# Shaping a minibinder against a DUF3991 protein

The binder covered a varied surface on the DUF3991 domain-containing protein from Holdemanella biformis: an exposed strand bearing aromatic side chains, a largely hydrophobic helix face and a cluster of aspartates.

Target sequence: MYLDHAGSNKAFSFSYTNTNRDELHVFEAAIDLLSYMTILKENNENFVTKNYLSLAGANNQANGDIPIFLKSFLSRHPNIKTIVFHLDNDEVGTSAATYMMNRLKNKYHCTDQHPTKYKDVNEELQEMKKV

Starting minibinder, 72 residues: QLVIKKFLEGIVTKKEFEKFLEKASLKEYAKVFKALMKKLGLKEIYAVIEKNGKRETYKVILENNKIKLIKL

Structure prediction before any mutation:
Amino acid sequence: MYLDHAGSNKAFSFSYTNTNRDELHVFEAAIDLLSYMTILKENNENFVTKNYLSLAGANNQANGDIPIFLKSFLSRHPNIKTIVFHLDNDEVGTSAATYMMNRLKNKYHCTDQHPTKYKDVNEELQEMKKV
Amino acid sequence: QLVIKKFLEGIVTKKEFEKFLEKASLKEYAKVFKALMKKLGLKEIYAVIEKNGKRETYKVILENNKIKLIKL
């Protein structure tokens, strides 16, 4: 357990929306989302043709529901039909993605595109920049 | 300032970014948002910031090289 001061920031959720598109890409942390956009930009790919959301590392699902950041985003954006998960390449990230996909599969087409060679998308970007 | 420059160059690490998020003021968040949005060509994003159990949602607009935060 750690002590917080007034003004301390514990969570950050970042999102980008394109209301003409029905695909949402979901990340565990904002830096992974931004790393993904940067990777696409570096590859000369059009990255503004998708919707993006980071979960801000919310660590509980106390109501047996999907994370609040994802639930509220989907409620505000009824155009979304496809959800692509890019959570961390570890047991926690894999378990969270599986749980969310099972909860959402009746309404959304869900796929998992988590990193396979690296722990997360940010690590992938860092390795690209080393060369 | 250093973190912002590294982020614009695409070399900030997850650890560095998380350290920034723990200590940043709203004014510092706005500087980061402006730099990010300019680099990526984004005109509108949403950010949720949670501090001391309190969650605040902002609509962030970049227009005419100025950043505007609208609390939702």

The binder's first strand paired with the target's strand from Lys10 to Ser15, while its helices lay over target Phe12, Ile31, Leu34 and Met37. All structures and binding effects described here were computed, and none was measured. Each candidate carried one or more swaps in the binder and was compared with the parent sequence, the best design up to that point.

## 1. K14V

Binder Lys14, in helix 2, formed salt bridges with target Asp32, Asp88 and Asp120, lay against Ile31 and Asn122, and made a backbone hydrogen bond to Asn122. The candidate ranked worse and was dropped. It could not be placed reliably, probably because short, neutral valine cannot complement the aspartates.

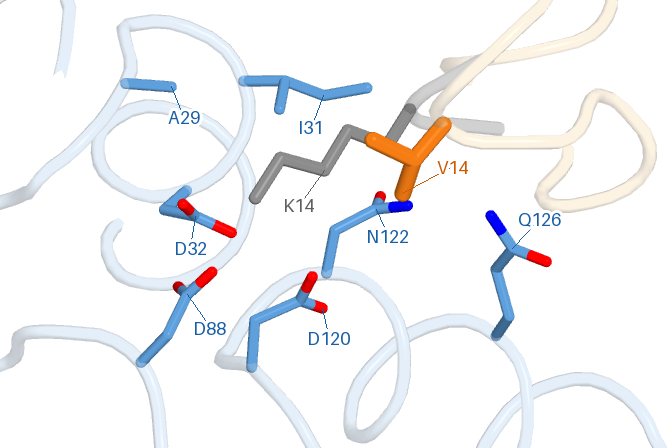
K14V, with the old side chain gray, the new one orange and target residues, including Asp32, Asp88 and Asp120, blue. The close-ups each come from a single predicted structure, whose polar contacts are dashed; a bond that most other predictions lack is treated as absent in the text.

## 2. L42K+V48P

Binder loop residue Leu42 touched target Tyr16 and Met37. Binder Val48, in strand 1, paired its backbone with target Ser13 and rested on Ser13 and Phe69. Together the swaps were expected to reduce affinity greatly, and no dependable pose emerged. Proline lacks the amide hydrogen used in strand pairing, and lysine brings charge to a nonpolar contact, so either could have been responsible.

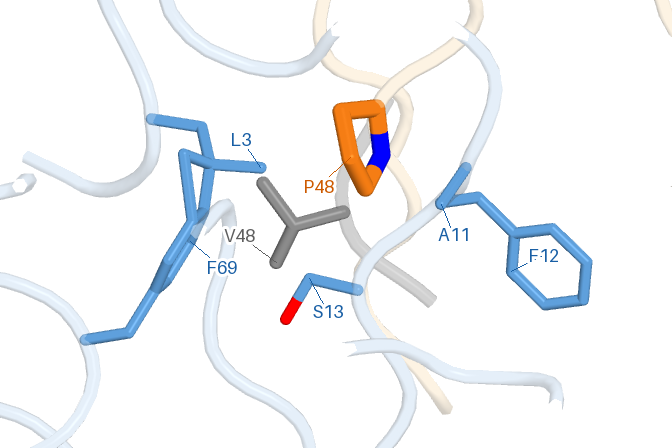
V48P beside target Phe12, Ser13 and Phe69.

## 3. K14F+K51R

This candidate replaced binder Lys14, partner of the target's aspartates, and Lys51 in strand 1, which grazed target Asn9. It ranked lower than the parent sequence, and its placement was uncertain. Loss of the charge at position 14 seemed the likelier cause, given K14V, although the arginine was not tested alone.

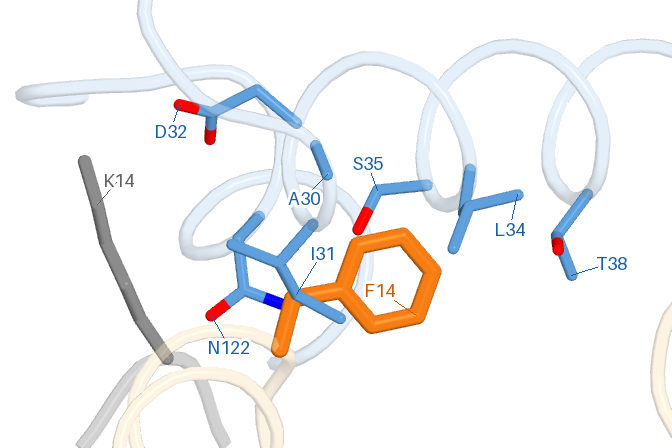
K14F laid onto the parent's pose, near target Ile31, Asp32 and Asn122.

## 4. Y29L+L40E

In binder helix 3, Tyr29 leaned on target Phe12, and Leu40 on target Met37 and Phe47. The pair of swaps was expected to hurt. No trustworthy complex resulted, but a carboxylate in a hydrophobic patch and the loss of an aromatic contact were both plausible costs.

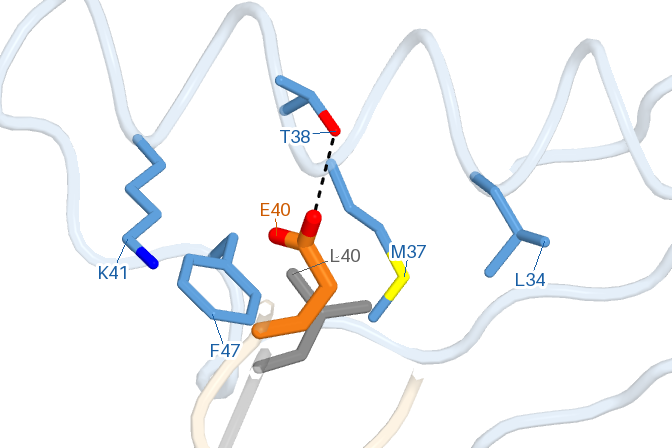
L40E among target Leu34, Met37, Lys41 and Phe47.

## 5. I45S+R55E

Binder Ile45, in strand 1, contacted target Phe14, while binder Arg55, in strand 2, lay against target Phe69. The candidate ranked worse, with no well-defined pose. Small, polar serine and acidic glutamate may both have covered those rings poorly, though their effects could not be separated.

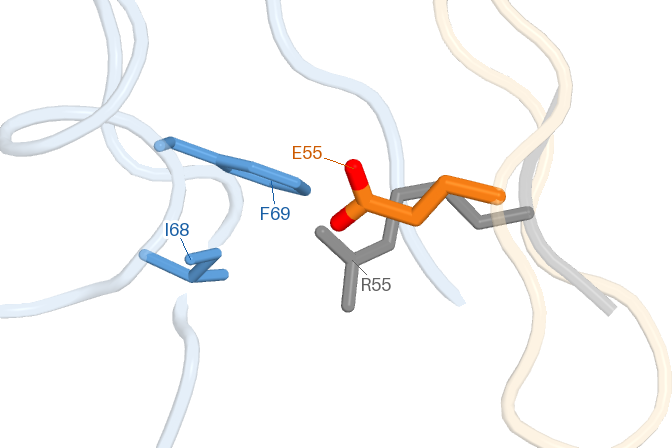
R55E laid onto the parent's pose, beside target Ile68 and Phe69.

## 6. F7H

Phe7, in binder helix 1, sat against target Ile31. Histidine here was expected to reduce affinity. Its contacts could not be assigned, but a more polar ring probably suited this hydrophobic surface less well.

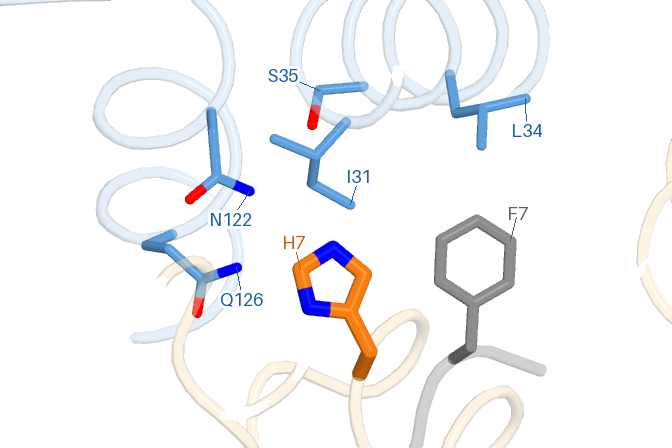
F7H laid onto the parent's pose, near target Ile31 and Leu34.

## 7. A24N

Binder Ala24 lay in a loop without lasting target contact. The candidate ranked about the same, so the parent sequence stayed. The asparagine only brushed target Asn9, apparently too lightly to matter.

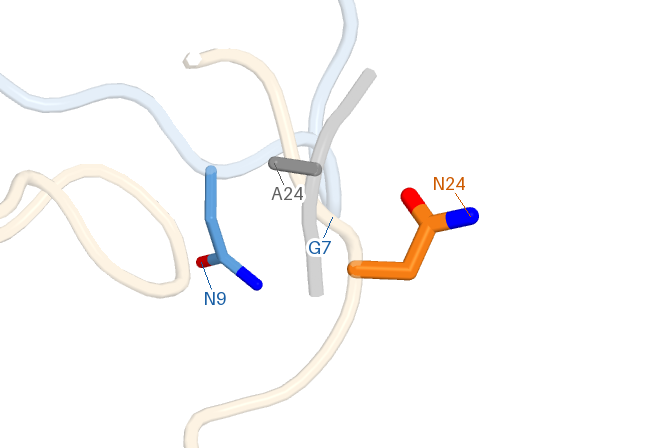
A24N near target Gly7 and Asn9, with the old binder laid onto the new pose.

## 8. K51N+R55K

Binder Lys51 skimmed target Asn9, and binder Arg55 rested on target Phe69. Swapping both ranked lower and left the pose unresolved. Position 55 kept its charge, so the loss may have involved arginine's flat guanidinium group or the change at position 51.

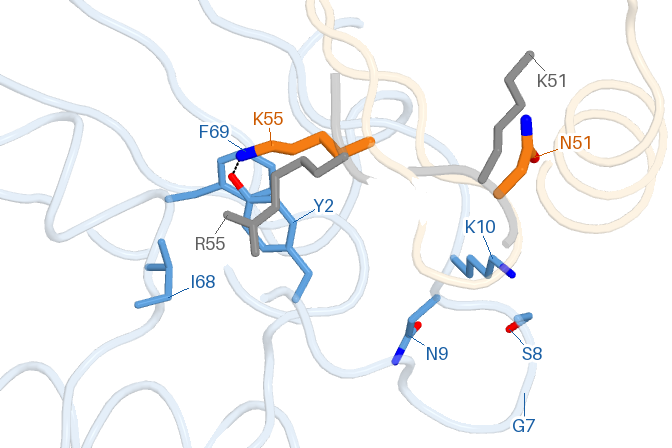
K51N+R55K with target Asn9, Lys10, Ile68 and Phe69.

## 9. R55G

This swap removed the side chain of binder Arg55, which had covered target Phe69. It was expected to hurt. Glycine made no persistent contact, although binder Tyr46 gained contacts with target Ser15 and Thr17, and binder Glu50 reached target Phe69. These apparently did not offset the lost packing or glycine's tendency to loosen a strand.

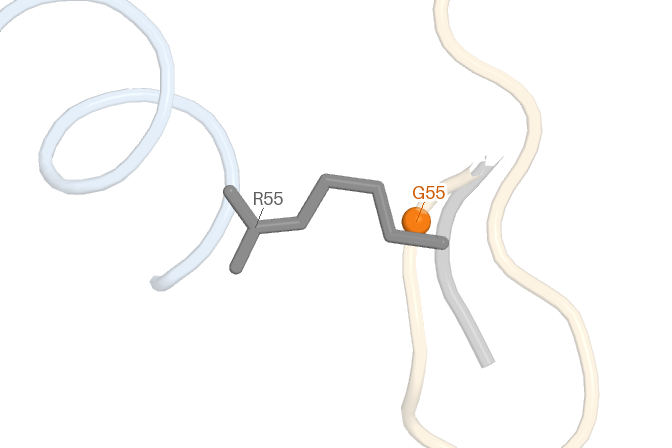
R55G, with the old binder laid onto the new pose and no target residue close enough to draw.

## 10. L36F+K51Q

Binder Leu36, in helix 3, touched target Leu34, while binder Lys51 only just reached target Asn9. The candidate ranked better and became the parent sequence.

Binder Phe36 spanned target Ile31 and Leu34, and binder Gln51 settled against target Lys10. Elsewhere, binder Leu40 gained target Thr38, while some packing on target Ala11, Phe12 and Ser13 disappeared. The ring may have covered the helix face more fully, and glutamine may have eased repulsion near the target's lysine, but neither swap was isolated.

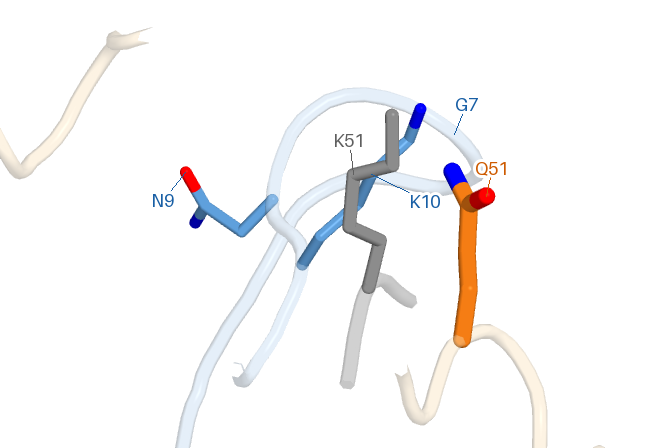
K51Q near target Asn9 and Lys10, with the old binder laid onto the new pose.

## 11. F36Y

Binder Phe36, lying across target Ile31 and Leu34, received a hydroxyl group. Predicted affinity was essentially unchanged, and phenylalanine stayed. Tyrosine kept only the Leu34 contact, and binder Lys14 lost its salt bridge to target Asp88. Those losses did not explain the even result, which suggested that either ring was acceptable.

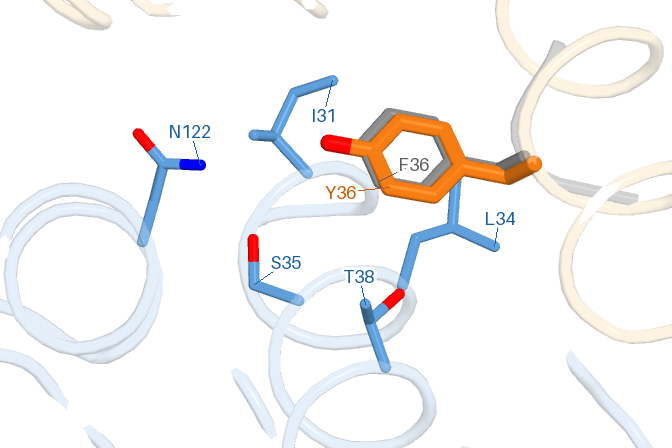
F36Y beside target Ile31, Leu34 and Ser35.

## 12. V12M+L40F

In this parent, binder loop residue Val12 had no stable target contact, while binder Leu40 nestled among target Met37, Thr38, Lys41 and Phe47. The swaps were expected to enhance affinity, and both were carried forward.

Binder Phe40 kept the same neighbors, and binder Met12 made backbone hydrogen bonds to target Asn122 and Gln126. Binder Gly10 and Ile11 engaged target Gln126 and Lys129, respectively, while binder Phe7 shifted from target Ile31 to Leu34. A better-seated loop, fuller packing at position 40, or both could account for the gain.

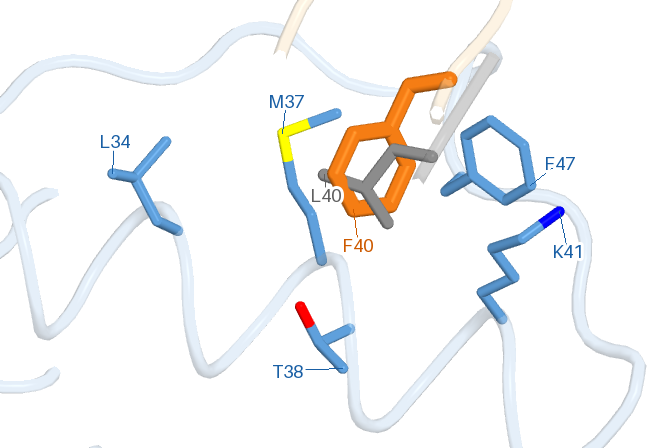
L40F among target Met37, Thr38, Lys41 and Phe47.

## 13. R55L

By now binder Arg55 made only glancing contact with target Ile68 and Phe69. Leucine ranked level with it and was not kept. The new side chain lay against target Phe69, and binder Glu50 replaced Gln51 against target Lys10. Set beside R55G, this hinted that side-chain bulk mattered more here than positive charge, although the parents differed.

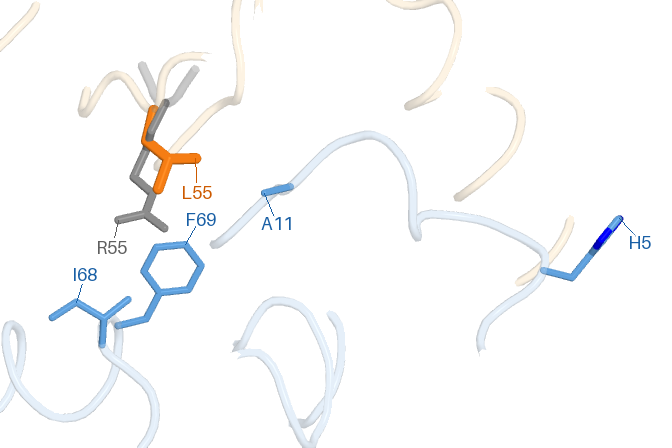
R55L beside target Ile68 and Phe69.

## 14. K14L+E50K

Binder Lys14 still bridged the target's aspartates, and binder Glu50, in strand 1, paired its backbone with target Ala11. This candidate ranked far lower. Binder Leu14 still touched target Ile31 but lost the salt bridges and the hydrogen bond to target Asn122, whereas binder Lys50 preserved the pairing. The abandoned aspartates were the likeliest explanation, though the charge reversal may have added to the cost.

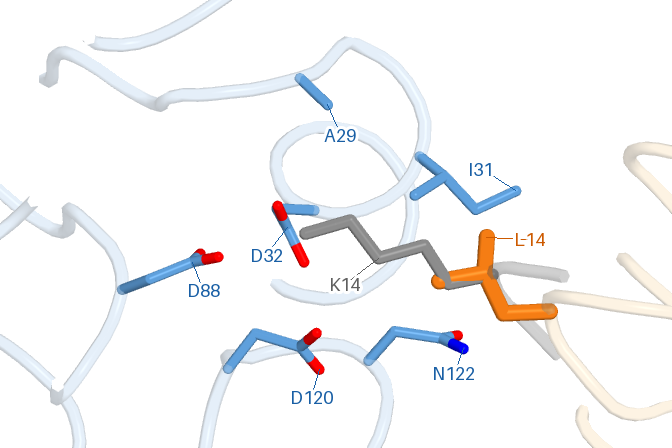
K14L with target Ile31, Asp32, Asp88 and Asp120.

## 15. M37R+Y46E

Binder Met37, in helix 3, had no regular target partner, and binder Tyr46, in strand 1, paired its backbone with target Ser15. The combination was expected to reduce affinity.

Binder Glu46 kept the pairing and added a hydrogen bond to target Ser15 and a salt bridge to target Arg76, while binder Arg37 stayed unengaged. Binder Phe33 moved from target Phe12 to Phe14, and binder Ile11 lost target Lys129. Disturbed packing may have outweighed the new polar bonds, which often gain little when they compete with water.

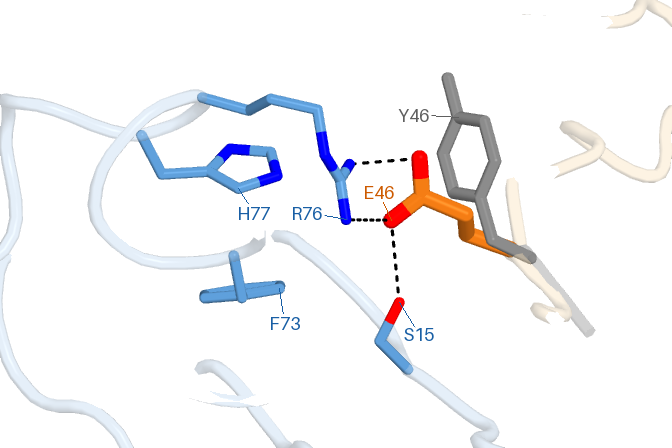
Y46E near target Ser15 and Arg76.

## 16. F7L+L21I

Binder Phe7 now rested on target Leu34, and binder Leu21, in helix 2, on target Phe12. Ranking higher, this candidate became the parent sequence.

Binder Leu7 only grazed target Ile31 and Leu34, while binder Ile21 kept target Phe12 and added a backbone hydrogen bond to Asn9. Binder Leu42 and Glu50 gained packing on target Met37 and Ala11, respectively. The pair may have seated the binder better, and leucine, unlike histidine, kept position 7 nonpolar.

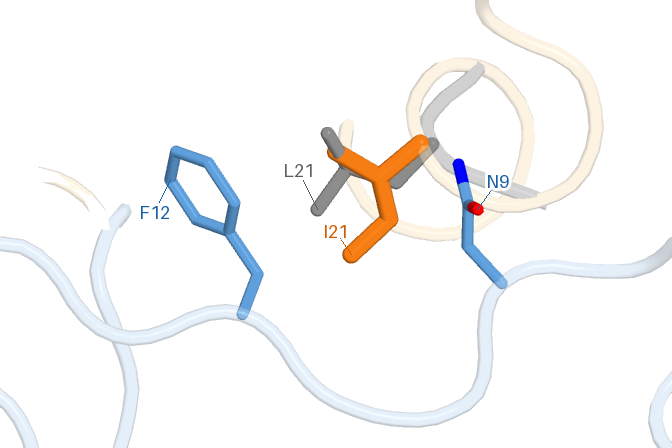
L21I beside target Asn9 and Phe12.

## 17. V3F

Binder Val3, in helix 1, made no sustained contact with the target. The swap was expected to help and was kept. Phenylalanine found no steady target partner either. Binder Ile21 gained target Ala11, while binder Phe36 and Ile49 lost target Met37 and Phe12, respectively. These contacts did not explain the gain, which may have arisen within the binder's own fold.

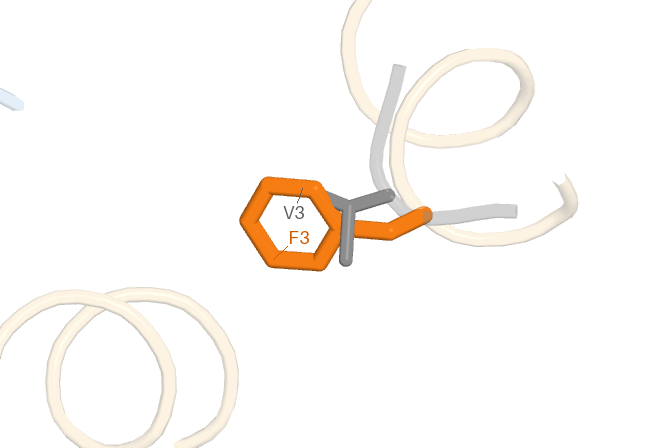
V3F, with no target residue close enough to draw.

## The resulting design

The best design carried V3F+F7L+V12M+L21I+L36F+L40F+K51Q. It ranked far better than the start, and its interface was predicted with confidence.

Final sequence: QLFIKKLLEGIMTKKEFEKFIEKASLKEYAKVFKAFMKKFGLKEIYAVIEQNGKRETYKVILENNKIKLIKL

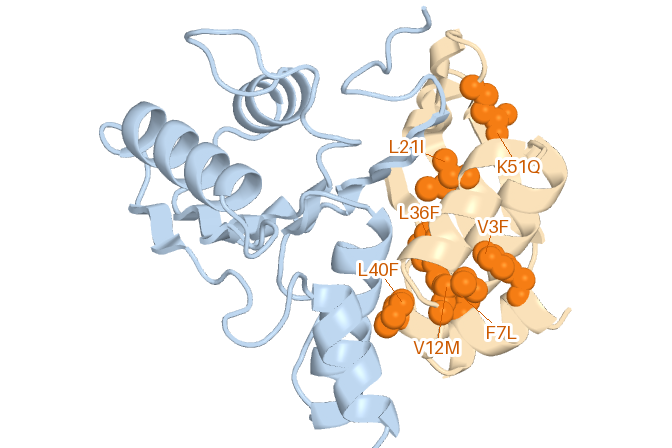
The final complex, with the target pale blue, the binder pale orange and side chains that differ from the start as orange spheres.

## What this target wants from a binder

The predictions favored lysine at binder position 14, facing target Asp32, Asp88 and Asp120. Every candidate with a hydrophobic residue there ranked lower. They also favored an intact strand, with binder positions 46, 48 and 50 pairing with target Ser15, Ser13 and Ala11.

Around these anchors, the preferred packing was hydrophobic. Aromatic rings at binder positions 36 and 40 covered the target's helix around Leu34 and Met37. Binder Phe17, Ile21, Tyr29 and Phe33 surrounded target Phe12, and binder Leu42 and Ile45 met target Tyr16. The favored design also had nonpolar residues at positions 3 and 7, neutral Gln51, and a Met12 loop hydrogen-bonded to target Asn122 and Gln126, although most of these swaps arrived in pairs.

The predictions disfavored histidine at binder position 7 and glycine at 55. With less certainty, since the swaps were paired, they also argued against proline in the pairing strand and against charged or small polar residues at positions 40, 42 and 45.